Engineer: The target is 3-hydroxybutyryl-CoA dehydratase.

Target sequence: MPILVSTAGLAAYVGRRLVAENWFEIDQARIDRFAEVTGDHQFIHVDPVAARATPFGSTIAHGYLTLSLLPLLLEPIQLQPEDVSWGLNYGLDRLRFLAPVPASAAVRAVSTLLAVEDKGGDRLLMRSEVAVEIRGSDRPALAATTLAMWVLGAPPAA

Starting minibinder: MNPEEARLFLYNYLEEWKLKVKNSKLSKADKKEQYKILKRSSKKIDVFFDAVDKTDDKDEKYYAFYQAMQMLAPDFEQLIQIFRNAQ

Predicted structure:
């Protein structure tokens, strides 16, 4: 469940590092399905026998698979305004893939709110620095600046 | 792993693979192709890490191992495929 915060309370979170408590395992079945839906069947992702013979020692997740998991990984530490009509995954300012994620490795999100910008029209843009950590490694799988847009207020009555 | 450790690790990996080729039942032609690929991989490691040594960018140094692994992946695929085709 996200962290519900009043609109006025969001400022207190700027600069505060939030860490998801639980680890999420990225297993081979998930990697294989991502290969199927994207068409990226490079051997390092889908061929465990060949991948084991490389210096990676195993198959690895697609970088974009790890990125695509952000909504799931961020959900428990997502700061959400209490009076929200709807939200939008607005985009990213930057993204770097920093370390391979071996099959069956566990990951978690870390987020630091950088800014809350009033865009007018009851819209807030929240900019956060995000990393996806790999359990047992001091190198994150990726680092990104995420942009979430929130539209405040109750949805219009039908 | 720092760049010097990563460089040494990868050279050692190529030397271990070279020994595997020497002791294998691959044909003379297939062994020759293996050694050609290994020499190419060694040169890629030389060029890549020489460039990393010259940079002041801490992030480039910090992530050099992963980048080098990605650079070598096609060579590893070719090395492995030769063994598979010989079965």
């Amino acid at each position: 469940m996200p962290i519900l915060v009043s609109t006025a309370g969001l400022a207190a979170y700027v600069g505060r590092r939030l860490v998801a408590e639980n680890w999420f395992e990225i297993d081979q079945a998930r990697i294989d399905r991502f290969a199927e839906v994207t068409g990226d069947h490079q051997f390092i992702h889908v061929d465990p026998v060949a991948a084991r013979a490389t210096p990676f020692g195993s198959t690895i997740a697609h970088g974009y698979l790890t990125l695509s998991l952000l909504p799931l990984l961020l959900e428990p530490i997502q700061l959400q305004p209490e009076d929200v009509s709807w939200g939008l995954n607005y985009g990213l300012d930057r993204l770097r893939f920093l370390a391979p994620v071996p099959a069956s490795a566990a990951v978690r999100a870390v987020s630091t709110l950088l800014a809350v910008e009033d865009k007018g029209g009851d819209r807030l843009l929240m900019r956060s620095e995000v990393a996806v950590e790999i359990r047992g490694s001091d190198r994150p799988a990726l680092a990104a600046t995420t942009l979430a847009m929130w539209v405040l207020g109750a949805p219009p009555a039908a | 792993m720092n760049p010097e450790e990563a460089r040494l690790f990868l050279y050692n990996y190529l030397e271990e693979w070279k020994l595997k080729v020497k002791n294998s039942k691959l044909s003379k032609a297939d062994k020759k192709e293996q050694y050609k690929i290994l020499k190419r991989s060694s040169k890629k490691i030389d060029v890549f890490f020489d460039a990393v040594d010259k940079t002041d960018d801490k992030d480039e140094k910090y992530y050099a191992f992963y980048q080098a692994m990605q650079m070598l992946a096609p060579d590893f695929e070719q090395l492995i495929q030769i063994f598979r085709n010989a079965q």

Analyst: All structures and binding outcomes here are computational predictions, not measurements.

Engineer: What does Glu77 to Tyr do, in the binder's third helix?

Analyst: It leaves predicted binding about the same. Both side chains rest against the target's Phe43, so an aromatic ring seems to add little. Binder Asp59 gains a salt bridge to target Arg96, but the starting design remains the current lead.

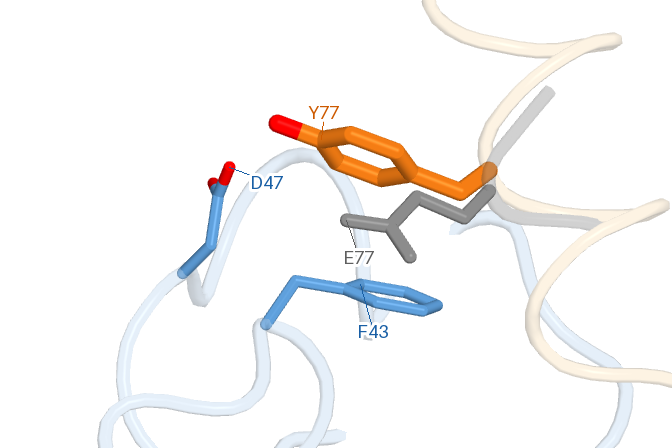
Glu77 to Tyr, with the old side chain gray, the new one orange, and target Phe43 and Asp47 blue. Throughout, dashed lines are the polar contacts of just the one model drawn; the text goes by what most predictions agree on, which may be fewer bonds.

Engineer: And Arg84 to Lys, further along that helix?

Analyst: That is expected to hurt. Arginine forms a salt bridge with target Asp47, while the lysine design has no reliable placement. The charge is preserved, so arginine's reach or hydrogen-bonding geometry may matter.

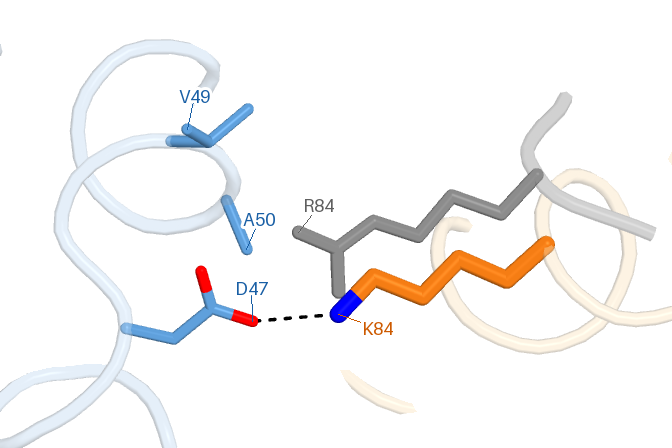
Arg84 to Lys beside target Asp47, Val49 and Ala50.

Engineer: What about Asn2 to Asp, in the binder's opening loop?

Analyst: It is level by the score. Asparagine has no consistent target contact, and aspartate only grazes target Arg139 despite their opposite charges.

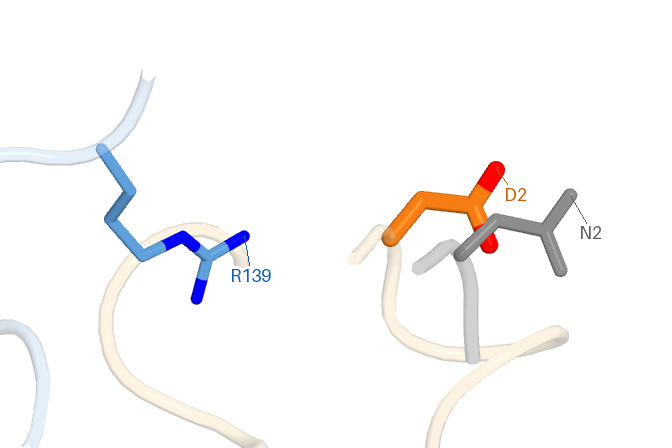
Asn2 to Asp with target Arg139.

Engineer: How does Met69 to Gln fare, in the third helix?

Analyst: Predicted binding hardly moves. Methionine lies against target Pro55 and Phe56. Glutamine keeps the Phe56 contact and hydrogen-bonds to the Pro55 backbone, while binder Tyr13 gains a hydrogen bond to the backbone of target Thr54. The polar gains may just offset the lost packing.

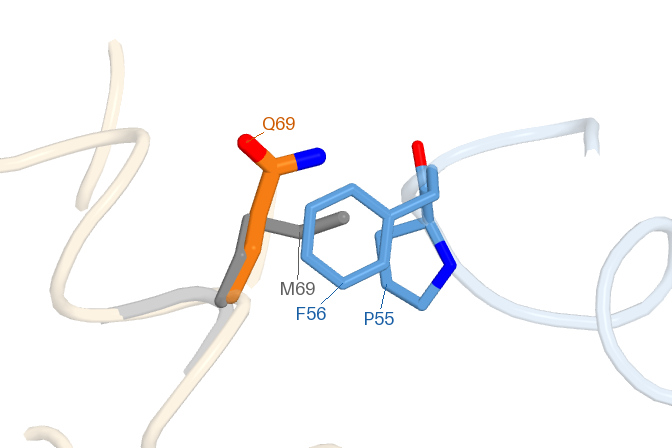
Met69 to Gln beside target Pro55 and Phe56.

Engineer: Suppose Tyr13 to Gly, in the first helix, comes with Phe76 to Arg, in the third?

Analyst: The pair is predicted to weaken binding greatly. Both original rings sit against target Thr54 and Pro55, and the tyrosine hydrogen-bonds to the backbone of target Ala53. No dependable arrangement emerges without them. Lost packing is a plausible cause, but neither mutation can be singled out.

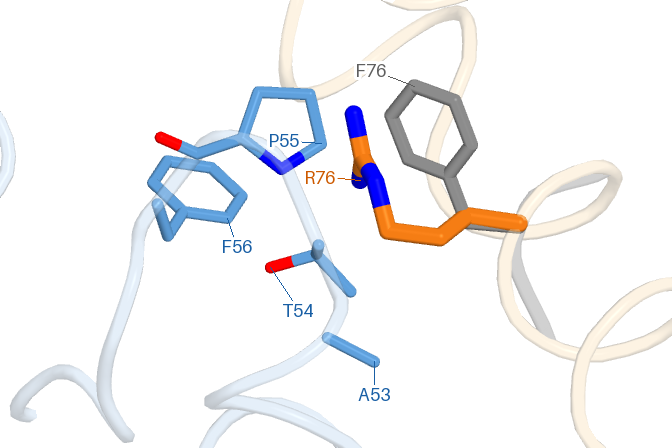
Phe76 to Arg, overlaid on the earlier design's pose, with target Ala53, Thr54, Pro55 and Phe56.

Engineer: And Tyr62 to Phe with Glu77 to Asp, both in the third helix?

Analyst: This design underperforms in silico. In the current lead, Tyr62 meets target Arg139 through packing and a backbone hydrogen bond, and Glu77 touches target Phe43. The variant's placement is uncertain, so the missing hydroxyl, the shorter acid or both could be responsible.

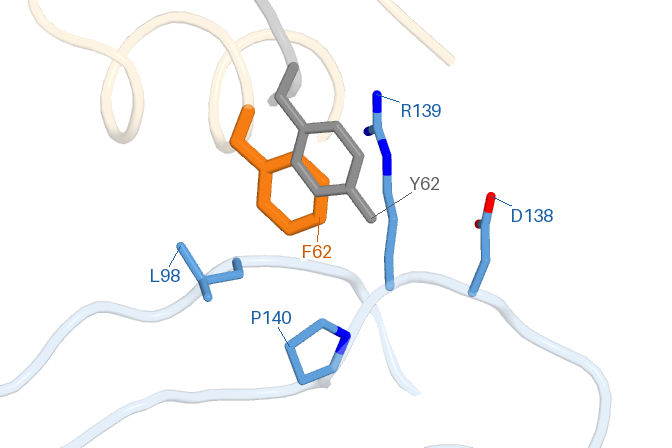
Tyr62 to Phe among target Leu98, Asp138, Arg139 and Pro140.

Engineer: What about Tyr62 to Gln alone?

Analyst: It is expected to make little difference. Packing against target Arg139 goes but the backbone hydrogen bond stays, suggesting the ring is dispensable here.

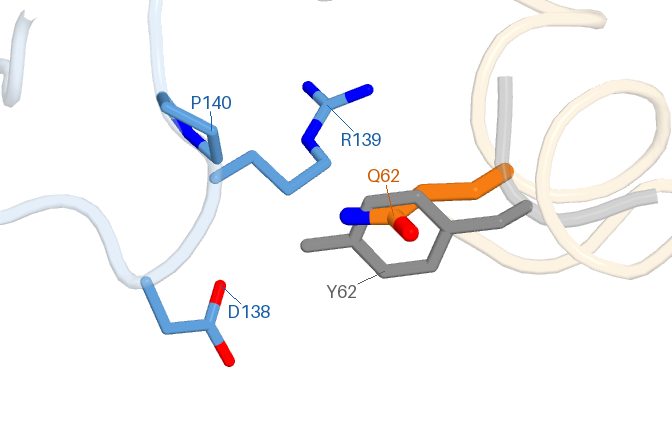
Tyr62 to Gln beside target Asp138, Arg139 and Pro140.

Engineer: How about Asn2 to His in the loop, with Phe76 to Asp in the third helix?

Analyst: That is far inferior by the score, and no convincing complex is modelled. Asn2 has no stable contact to lose, whereas Phe76 covers target Thr54 and Pro55. Replacing that ring with a charge is the likelier cause, though the pairing leaves it unproven.

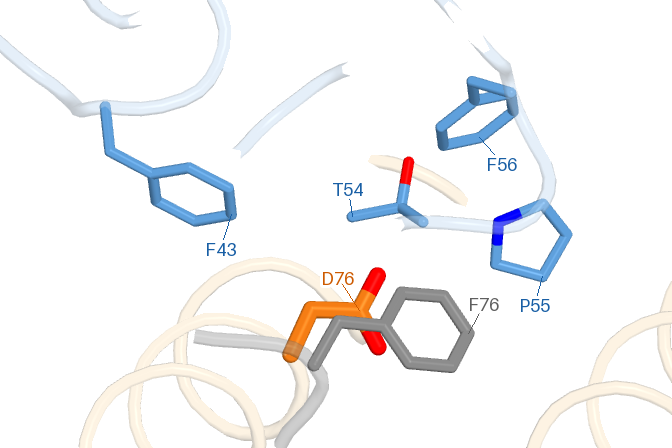
Phe76 to Asp with target Phe43, Thr54, Pro55 and Phe56.

Engineer: What happens with Tyr13 to Glu, in the first helix?

Analyst: It roughly ties the current lead in silico. Glutamate loses the hydrogen bond to target Ala53 and the contact with Thr54, but still lies against Pro55, perhaps through its methylene groups.

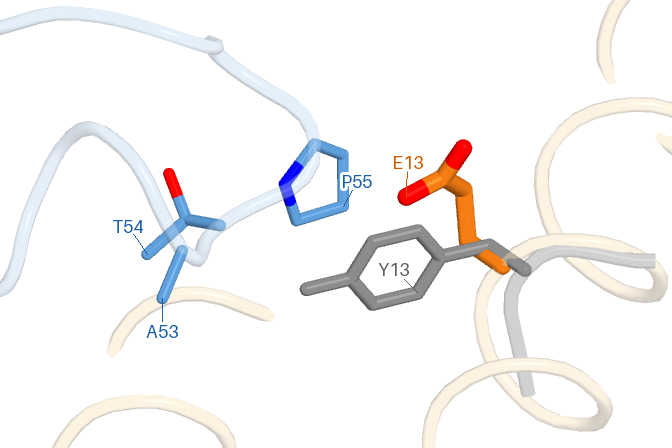
Tyr13 to Glu beside target Ala53, Thr54 and Pro55.

Engineer: And Arg84 to Val, in the third helix?

Analyst: It is expected to hurt badly. Short, uncharged valine cannot reproduce the salt bridge to target Asp47, and the binder finds no trustworthy position. Together with the lysine result, this points to a preference for arginine.

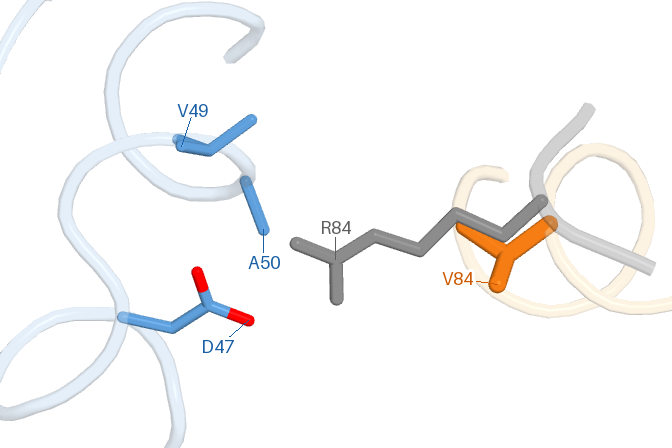
Arg84 to Val with target Asp47, Val49 and Ala50.

Engineer: What does Tyr13 to Leu do, in the first helix?

Analyst: It is predicted to weaken binding sharply. Tyrosine's contacts with target Ala53, Thr54 and Pro55 give way to an uncertain placement. Glutamate is tolerated without a ring, so the contacts do not explain why leucine fares so poorly.

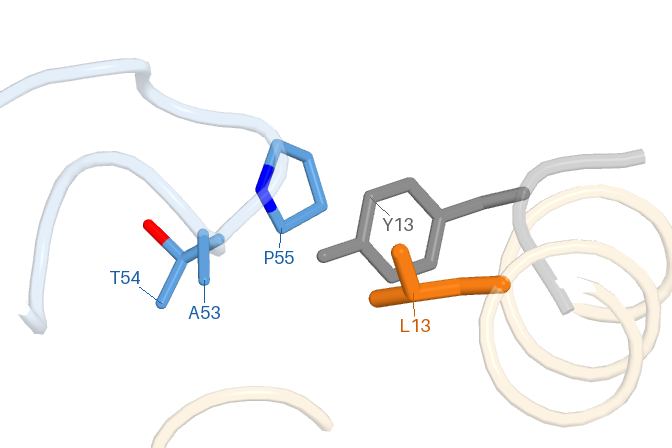
Tyr13 to Leu with target Ala53, Thr54 and Pro55.

Engineer: And Met1 to Leu, in the opening loop?

Analyst: No real change is predicted. The backbone hydrogen bond to target Arg139 disappears and leucine finds no lasting partner, while binder Tyr63 picks up a contact with target Arg96. The starting design is still the current lead.

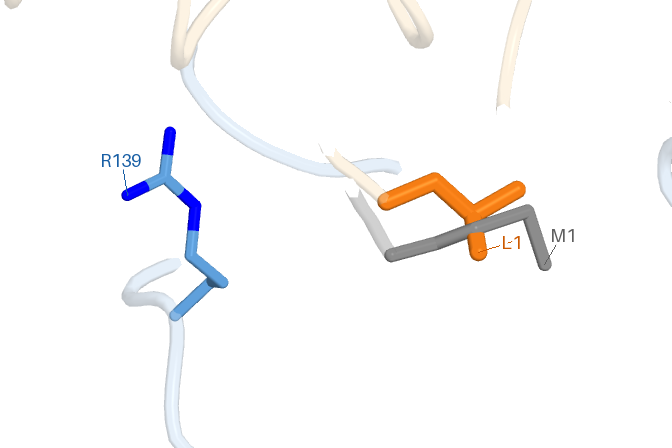
Met1 to Leu with target Arg139.

Engineer: How does Tyr63 to Ser fare, in the third helix?

Analyst: It is predicted to strengthen binding greatly, and this design becomes the current lead. Serine touches target Leu98 as tyrosine does, and binder Asp59 now settles against target Arg96. A smaller side chain may let the helix seat better, though the contacts only partly explain so large a gain.

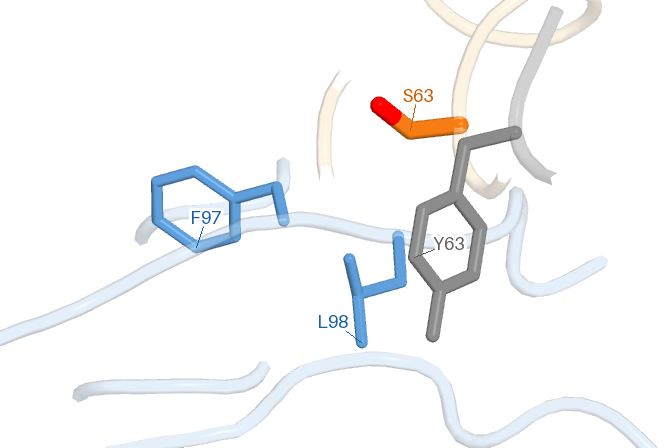
Tyr63 to Ser beside target Phe97 and Leu98.

Engineer: On that background, what about Tyr13 to Phe in the first helix, with Gln70 to Leu in the third?

Analyst: The pair is expected to help, and both carry forward. Phenylalanine loses the hydrogen bond to target Ala53 but stays against Thr54 and Pro55. Glutamine skims target Gln42, Ile44, Phe56 and Ile60, and leucine brushes only the hydrophobic members of that group. Less polar side chains may suit these surfaces, but neither mutation's share is isolated.

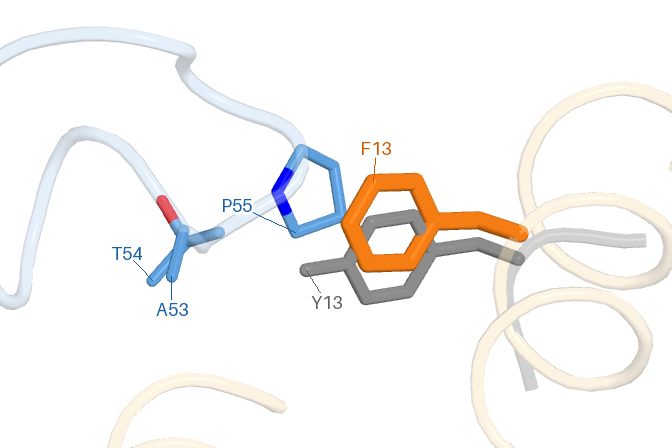
Tyr13 to Phe beside target Ala53, Thr54 and Pro55.

Engineer: And Glu77 to Asp with Ile80 to Met, both in the third helix?

Analyst: In silico, that underperforms the current lead by a wide margin. Aspartate keeps the contact with target Phe43. Isoleucine meets target Ala50 and Ala53, whereas methionine meets Phe43 and Ala50. Binder Trp17 also leaves target Ala53, and the salt bridges from binder Asp59 and Arg84 to target Arg96 and Asp47, respectively, are lost. The pair may shift how the binder sits.

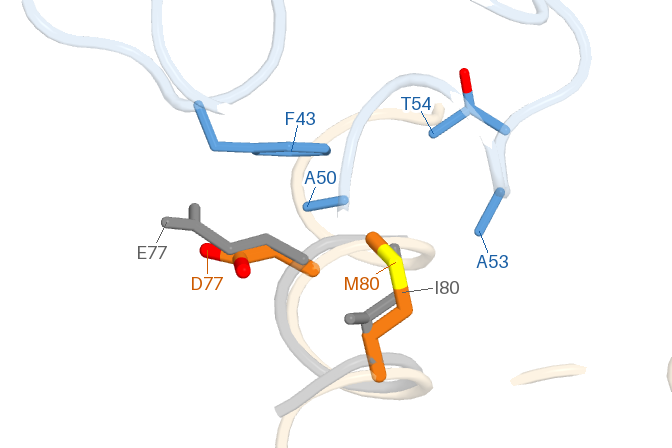
Ile80 to Met and Glu77 to Asp with target Phe43, Ala50, Ala53 and Thr54.

Engineer: What about Phe13 to Lys, in the first helix?

Analyst: It is inferior by the score, so phenylalanine stays. Lysine touches target Pro55 but loses Thr54. Glutamate does likewise without penalty in the starting design, so charge or the changed background may matter.

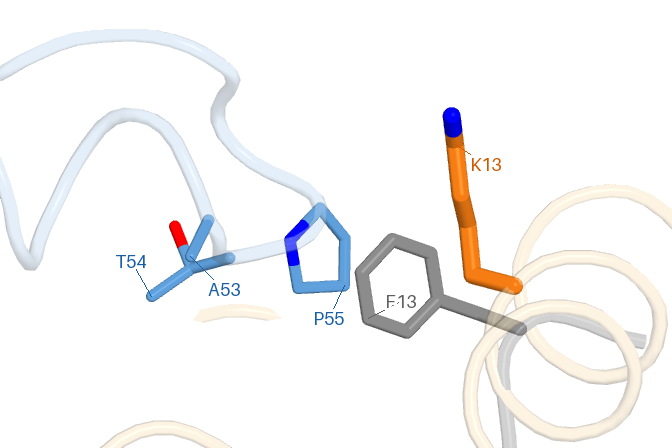
Phe13 to Lys beside target Ala53, Thr54 and Pro55.

Engineer: And Phe65 to Asp, in the third helix?

Analyst: This design is far superior by the score and becomes the current lead. Phenylalanine has no persistent target contact, while aspartate forms a salt bridge with target Arg139. Binder Ala73 also gains contact with target Phe43, although binder Asp59 loses its bridge to target Arg96. The new charge pair probably helps anchor the helix.

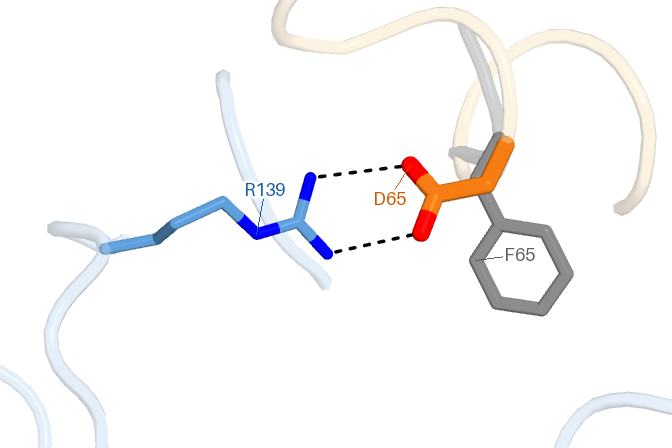
Phe65 to Asp with target Arg139.

Engineer: Which design ranks highest overall?

Analyst: The one combining Tyr13 to Phe, Tyr63 to Ser, Phe65 to Asp and Gln70 to Leu. It greatly outperforms the start in silico, with a confidently modelled interface.

Its sequence: MNPEEARLFLYNFLEEWKLKVKNSKLSKADKKEQYKILKRSSKKIDVFFDAVDKTDDKDEKYSADYQAMLMLAPDFEQLIQIFRNAQ

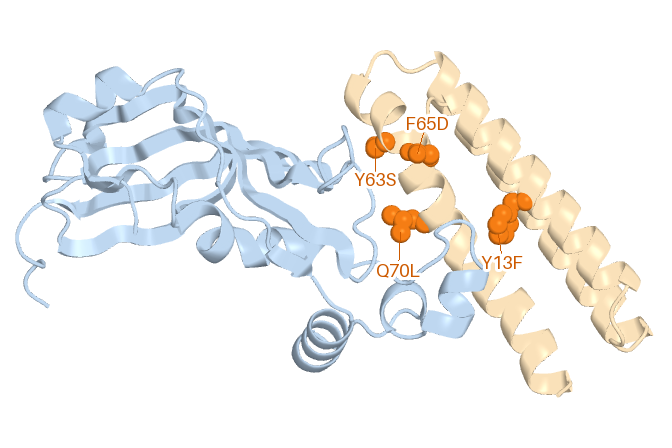
The whole final complex, with the target pale blue, the binder pale orange and side chains that differ from the start as orange spheres.

Engineer: What does this target want from a binder?

Analyst: The predictions favor a largely hydrophobic face over the target's loop at Thr54, Pro55 and Phe56, supplied by binder Phe9, Leu10, Phe13, Met69, Leu70 and Phe76. Binder Tyr66 spans target Phe56 and the stretch from Phe97 to Pro100. Binder Trp17, Ala73, Glu77 and Ile80 cover the target's helical Phe43, Ala50 and Ala53.

Around that face, they favor complementary charges: binder Arg84 with target Asp47, binder Asp65 with target Arg139, and binder Asp59 with target Arg94. They also favor a small serine at binder position 63, beside target Leu98. Binder position 62 keeps its backbone hydrogen bond to target Arg139 as either tyrosine or glutamine.

On the binder, the predictions argue against replacing Arg84 or putting leucine or lysine at position 13. A charge at 76, glycine at 13, phenylalanine at 62, aspartate at 77 and methionine at 80 also warrant caution, though that evidence comes only from paired mutations.